Changing a minibinder against a bacterial molybdopterin synthase sulfur carrier subunit

Target, the sulfur carrier subunit: MTMIRVRLFAALRELAGASEVEAEGKSAGDVIDVLSSRYGERFTQIAAVGSVVVNGERASRSTPVAPGDEVALLPPVSGGSPMRNSRG

Starting binder, 77 residues: SDARFHRLLIRQLERLERRRPLTRSQRTHYIYLYHSVEEGLERGLSRERVAEAFDEVRESPESADIADEVLRAVEAE

Modelled complex:
């Protein structure tokens, strides 16, 4: 079983409730799919339009990963939760 | 303008990356900041929206100085 460290930012971090999590997988895409199943539909939607980094390098869903690797999921800035605070 | 502010951020991010080696974790934060500023520039986001990414990176002790250095350099211009 290959456990991969995953860094989460912005809306993905908020949805997961943590800035770092672990997931199994042999590719960045496998890792994303595990986390999407774990954290639900909104996580899935945001992760699908975001970017992936593996070991400090821009990557793709097909990028292979192994134990000790670091995956980071970068949501789009504009794709995060809309903030509407209408307290006057 | 906010577009000019974003372009200055990109310039300073690129200078920092050229000037010093980054650890794997610091390079991940660098890419996150760069990605956030690029998107801000491309989509016309406010400097405050882009600054949220810098605030997030400042929460990481390993990369807070990177975020601070870039912001400080832009403010000096």
């Amino acid at each position: 079983m290959t456990m991969i460290r995953v860094r989460l930012f912005a809306a993905l971090r908020e949805l997961a409730g943590a800035s770092e999590v672990e997931a199994e997988g042999k590719s960045a895409g496998d890792v994303i799919d595990v986390l999407s199943s774990r954290y639900g539909e909104r996580f899935t939607q945001i992760a699908a339009v975001g970017s992936v980094v593996v070991n400090g390098e821009r990557a793709s869903r097909s990028t292979p990963v192994a134990p000790g690797d670091e995956v980071a999921l970068l949501p789009p800035v504009s794709g995060g939760s809309p903030m509407r605070n209408s307290r006057g | 303008s906010d577009a000019r502010f974003h372009r200055l951020l990109i310039r300073q991010l690129e200078r920092l990356e050229r000037r010093r080696p980054l650890t794997r974790s610091q390079r991940t934060h660098y890419i996150y900041l760069y990605h956030s500023v690029e998107e801000g520039l491309e989509r016309g986001l406010s400097r405050e929206r882009v600054a949220e990414a810098f605030d997030e990176v400042r929460e990481s002790p390993e990369s807070a100085d990177i975020a601070d250095e870039v912001l400080r350099a832009v403010e000096a211009e």

The site spans the target's strands, where hydrophobic F9, V53 and L74 lie among charged residues, along with helical R13 and loops including P75 to S78. The binder meets it mainly through helices 2 and 3. All structures and shifts in binding here are computed, and none is measured. Each step alters the parent sequence, meaning the best design so far.

Step 1. What follows from R27E, Y32H and Y34L together? Binder R27 rests on target G56, Y32 covers target F9 and L74, and Y34 grazes target R58.

Prediction: The design ranks far lower. It has no reliable placement on the target, so contacts cannot show which change is responsible.

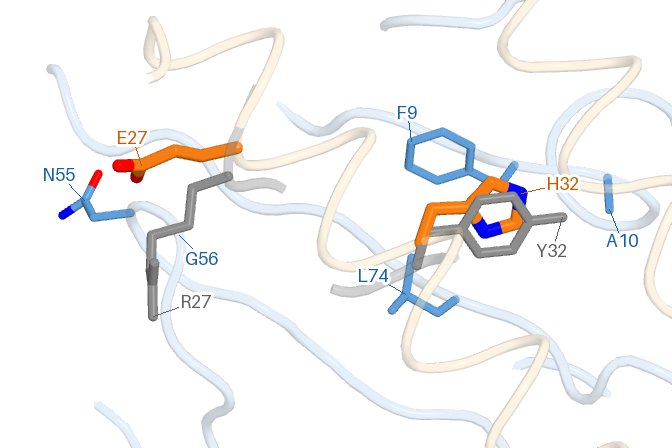
Binder Y32H and R27E, old side chains gray and new ones orange, with target F9, G56 and L74 in blue. Dashes in these pictures mark polar contacts in a single prediction; a bond that most other predictions lack is treated as absent in the text.

Step 2. What does Y32V do alone, replacing the binder ring that lies against target F9 and L74?

Prediction: Computed binding goes down sharply. Valine still touches both, while binder E39 loses contact with target P76. The smaller side chain probably covers this hydrophobic patch less fully.

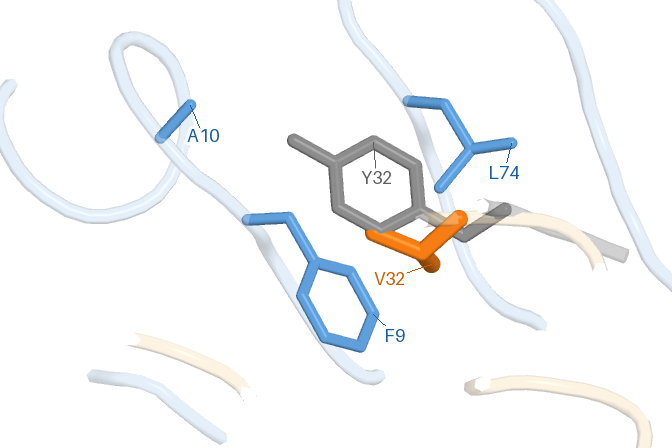
Binder Y32V beside target F9, A10 and L74.

Step 3. How do R43Y, L45I and R49A fare? In order, the old residues hydrogen-bond to target S78, touch target V77 and hydrogen-bond to its backbone.

Prediction: Predicted binding is essentially unchanged, and the parent sequence stays. Binder Y43 makes no lasting contact, I45 meets target V77 and G80, and A49 meets target G79. The lost bonds may matter little, or the new packing may offset them.

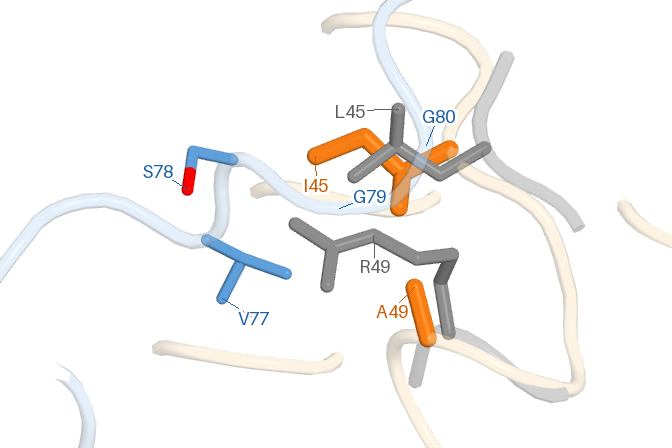
Binder L45I and R49A along target V77 to G80.

Step 4. Binder I31 nestles against target V53, E57 and R58. What happens with I31D?

Prediction: Predicted affinity falls steeply. Aspartate keeps only the V53 contact, and binder R24 loses its hydrogen bond to target N55, though binder R43 and R49 gain loop contacts. Replacing a hydrophobic side chain with a partly buried charge is probably costly.

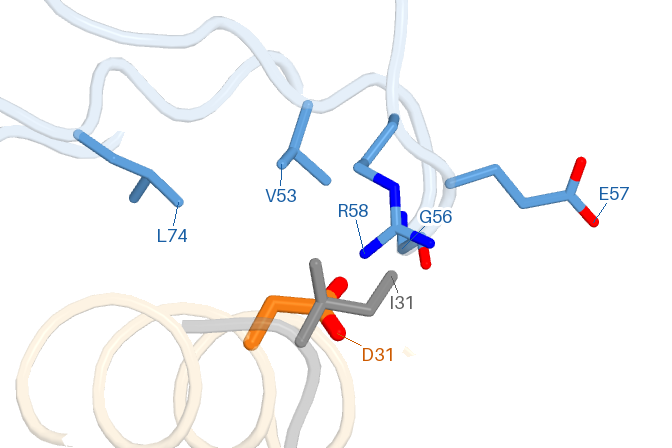
Binder I31D with target V53, E57 and R58.

Step 5. What about E56V in helix 3? This glutamate touches target F9, forms a salt bridge with target R13 and hydrogen-bonds to the target's A10 backbone.

Prediction: Predicted binding is greatly reduced. Only the F9 contact survives. Valine can make neither polar link, which likely explains the drop.

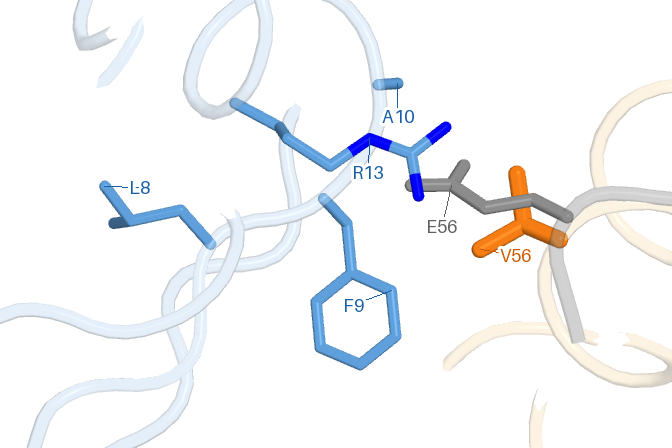
Binder E56V near target F9, A10 and R13.

Step 6. Binder E39 lies against target P76 and V77, hydrogen-bonding to the V77 backbone and to target S78. What does E39Q bring?

Prediction: Computed binding goes up, and Q39 joins the parent sequence. Glutamine keeps all but the S78 bond, and binder R43 gains a bond to the V77 backbone. A neutral amide of the same length may suit this uncharged loop better.

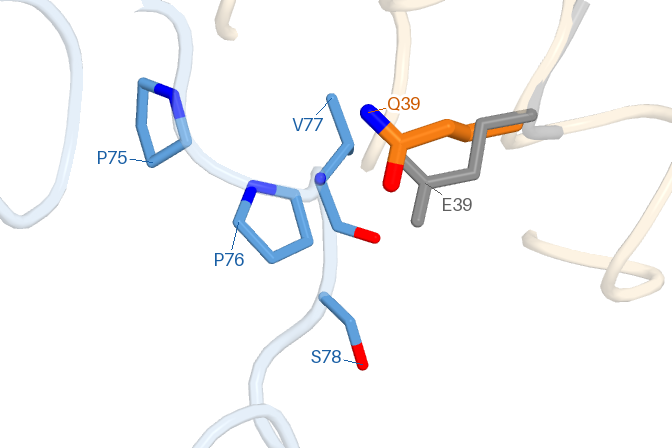
Binder E39Q alongside target P76, V77 and S78.

Step 7. How does S36F fare, where the binder's serine only brushes target V77?

Prediction: It ranks far lower than the parent sequence. Phenylalanine presses against V77, but binder H35 loses contact with target L74, suggesting that the bulky ring disturbs the neighbouring fit.

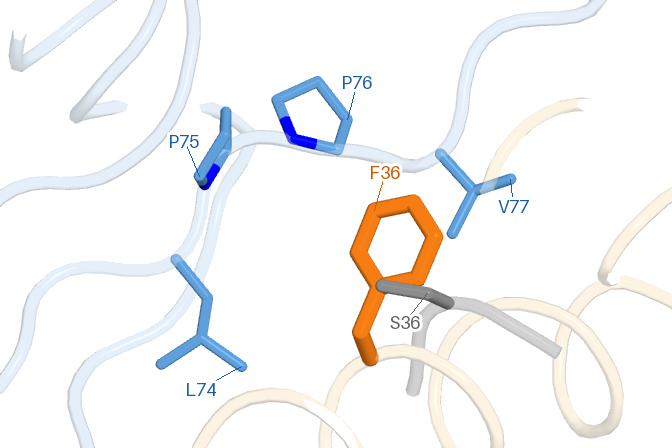
Binder S36F with target L74 to V77.

Step 8. Binder H29 rests against target F9. What is the effect of H29Y?

Prediction: Predicted affinity falls. Tyrosine reaches target R7 as well as F9, but binder T28 loses its hydrogen bond to target E70. Accommodating the larger ring may cost more than the added contact returns.

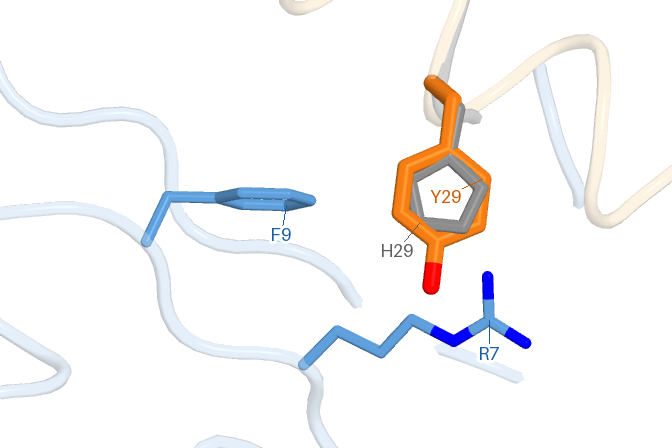
Binder H29Y beside target R7 and F9.

Step 9. What does Q39D do, given that the glutamine touches target P76 and V77 and bonds to the latter's backbone?

Prediction: Computed binding goes down. Aspartate only skims V77, and neither it nor binder R43 bonds to that backbone. Being one carbon shorter, it probably lacks the reach.

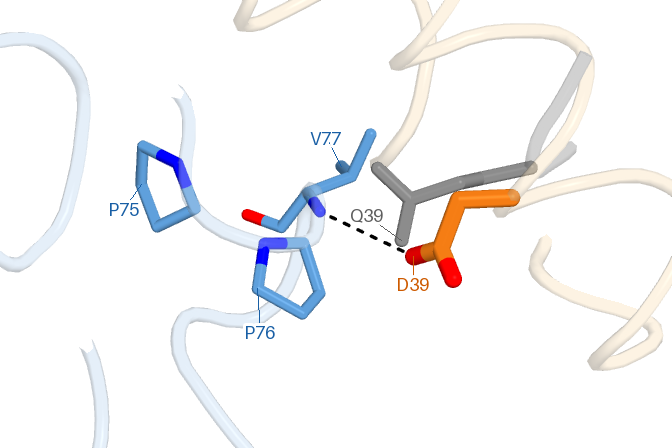
Binder Q39D near target P75, P76 and V77.

Step 10. Binder R24 hydrogen-bonds to target N55 and the target's G68 backbone, close to the like charge of target R5. What comes of R24K?

Prediction: Predicted binding is reduced. Lysine holds N55 and is no longer close to R5, but loses G68. Arginine's branched tip seems to bridge two partners, outweighing any repulsion.

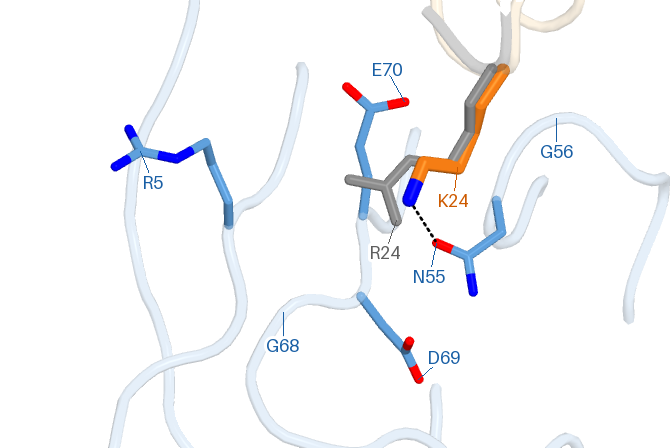
Binder R24K among target R5, N55 and G68.

Step 11. What happens when E56W replaces the binder glutamate that engages target F9, A10 and R13?

Prediction: Computed binding goes down by a wide margin. Tryptophan leans on R13 without the salt bridge or backbone bond. Binder T28 gains contact with target V53, while binder R43 loses its bond to target V77. As with valine, packing apparently cannot replace the carboxylate.

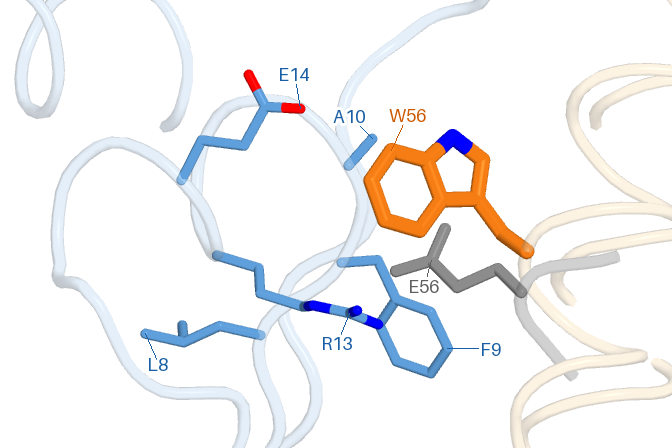
Binder E56W with target F9, A10 and R13.

Step 12. Binder H35 touches target L74 and hydrogen-bonds to the backbone of target P75. How does H35N compare?

Prediction: The design ranks higher and becomes the parent sequence. Asparagine bonds instead to target S51 and R58, and binder R49 gains contact with target V77. The compact amide may fit these polar partners better than histidine fits its own.

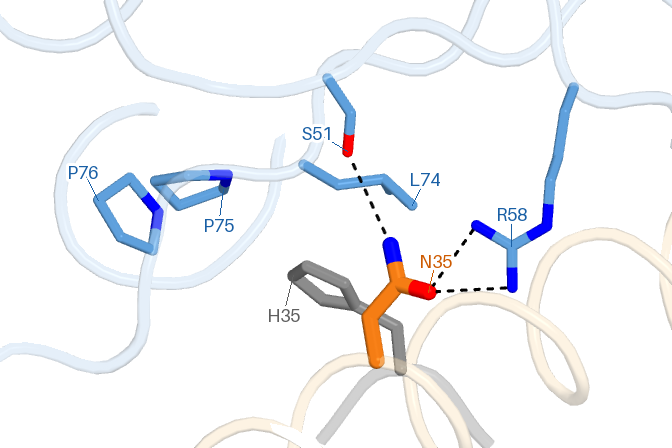
Binder H35N among target S51, R58, L74 and P75.

Step 13. What do H29D, R49L and S60I do together? Binder H29 touches target F9, R49 touches target V77 and bonds to target S78, and S60, in a binder loop, has no stable partner.

Prediction: Predicted affinity rises, and all three changes are kept. Binder D29 forms a salt bridge with target R7, replacing one from binder E62, and binder S25 shifts a hydrogen bond from R7 to target E70. Binder L49 and I60 make only glancing contacts. The new charge pair is a plausible cause, but no change is isolated.

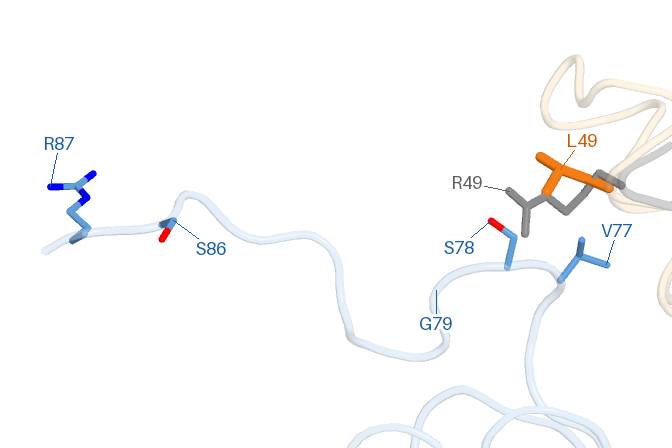
Binder R49L near target V77, S78 and G79.

Step 14. What about D29L, I31V and Y34H? Binder D29 pairs with target R7, I31 meets target V53, E57 and R58, and Y34 grazes that same R58.

Prediction: The combination ranks lower. Leucine trades the salt bridge for contact with target F9, valine loses E57, and histidine hydrogen-bonds to R58. The losses may outweigh the gains, though their shares cannot be separated.

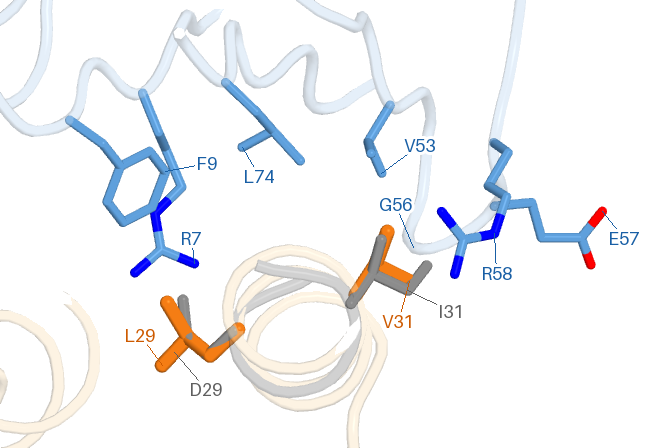
Binder I31V and D29L with target R7, F9, V53 and E57.

Step 15. Binder R27 now both touches target G56 and bonds to its backbone. What follows from R27L?

Prediction: Computed binding stays about level, and the parent sequence keeps R27. Leucine preserves the contact without the bond, which suggests that the bond adds little.

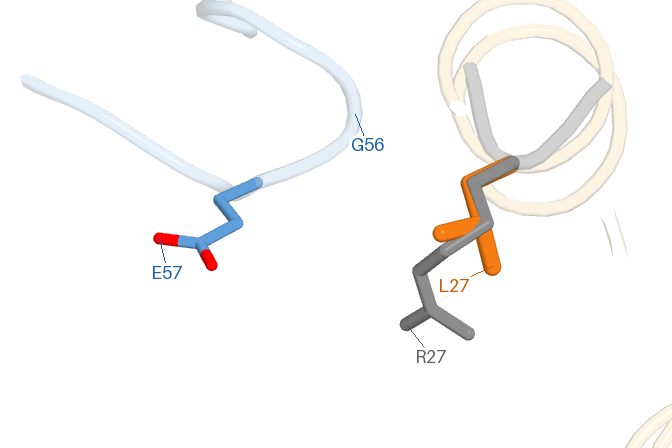
Binder R27L beside target G56 and E57.

Step 16. How does Q39M fare, where the binder's glutamine lies against target P76 and V77 and bonds to the V77 backbone?

Prediction: Predicted affinity falls. Methionine only touches V77, and binder R27 and R43 lose their backbone bonds to target G56 and V77. Length without a hydrogen-bonding tip appears insufficient.

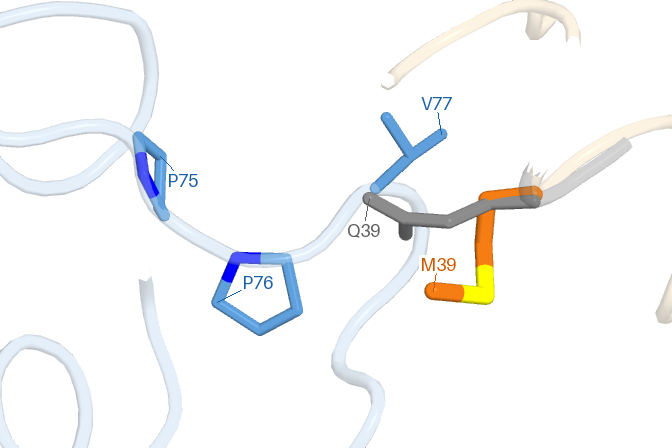
Binder Q39M with target P75, P76 and V77.

The best design carries H29D, H35N, E39Q, R49L and S60I. It ranks far higher than the start, and its interface is predicted with confidence.

Final binder: SDARFHRLLIRQLERLERRRPLTRSQRTDYIYLYNSVEQGLERGLSRELVAEAFDEVREIPESADIADEVLRAVEAE

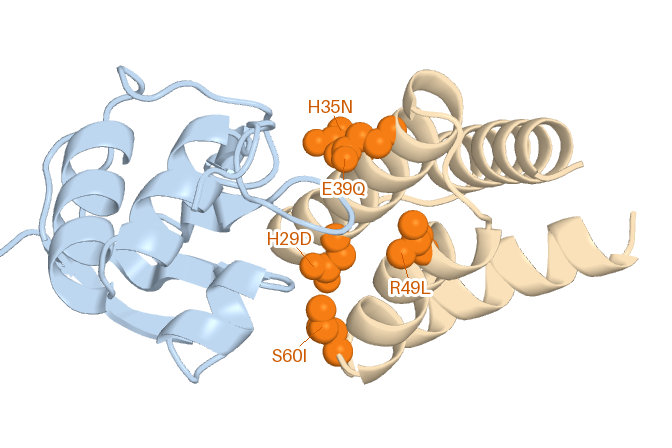
The whole final complex, target pale blue and binder pale orange, with side chains that differ from the start as orange spheres.

What does this target want from a binder? The predictions favor a hydrophobic centre on helix 2, with tyrosine at 32 over target F9 and L74 and isoleucine at 31 against target V53. Around it they favor well-matched polar groups: glutamate at 56 for target R13 and A10, glutamine at 39 for the target's V77 backbone, asparagine at 35 for target S51 and R58, and arginine at 24 for target N55 and G68. Aspartate at 29, facing target R7, is supported only by combined changes.

Binder position 27 looks more tolerant, as do 43, 45 and 49 when changed together. The predictions argue against shrinking 32 to valine, putting an acid at 31, adding large rings at 29 or 36, making 56 hydrophobic, and giving 39 a shorter or nonpolar side chain.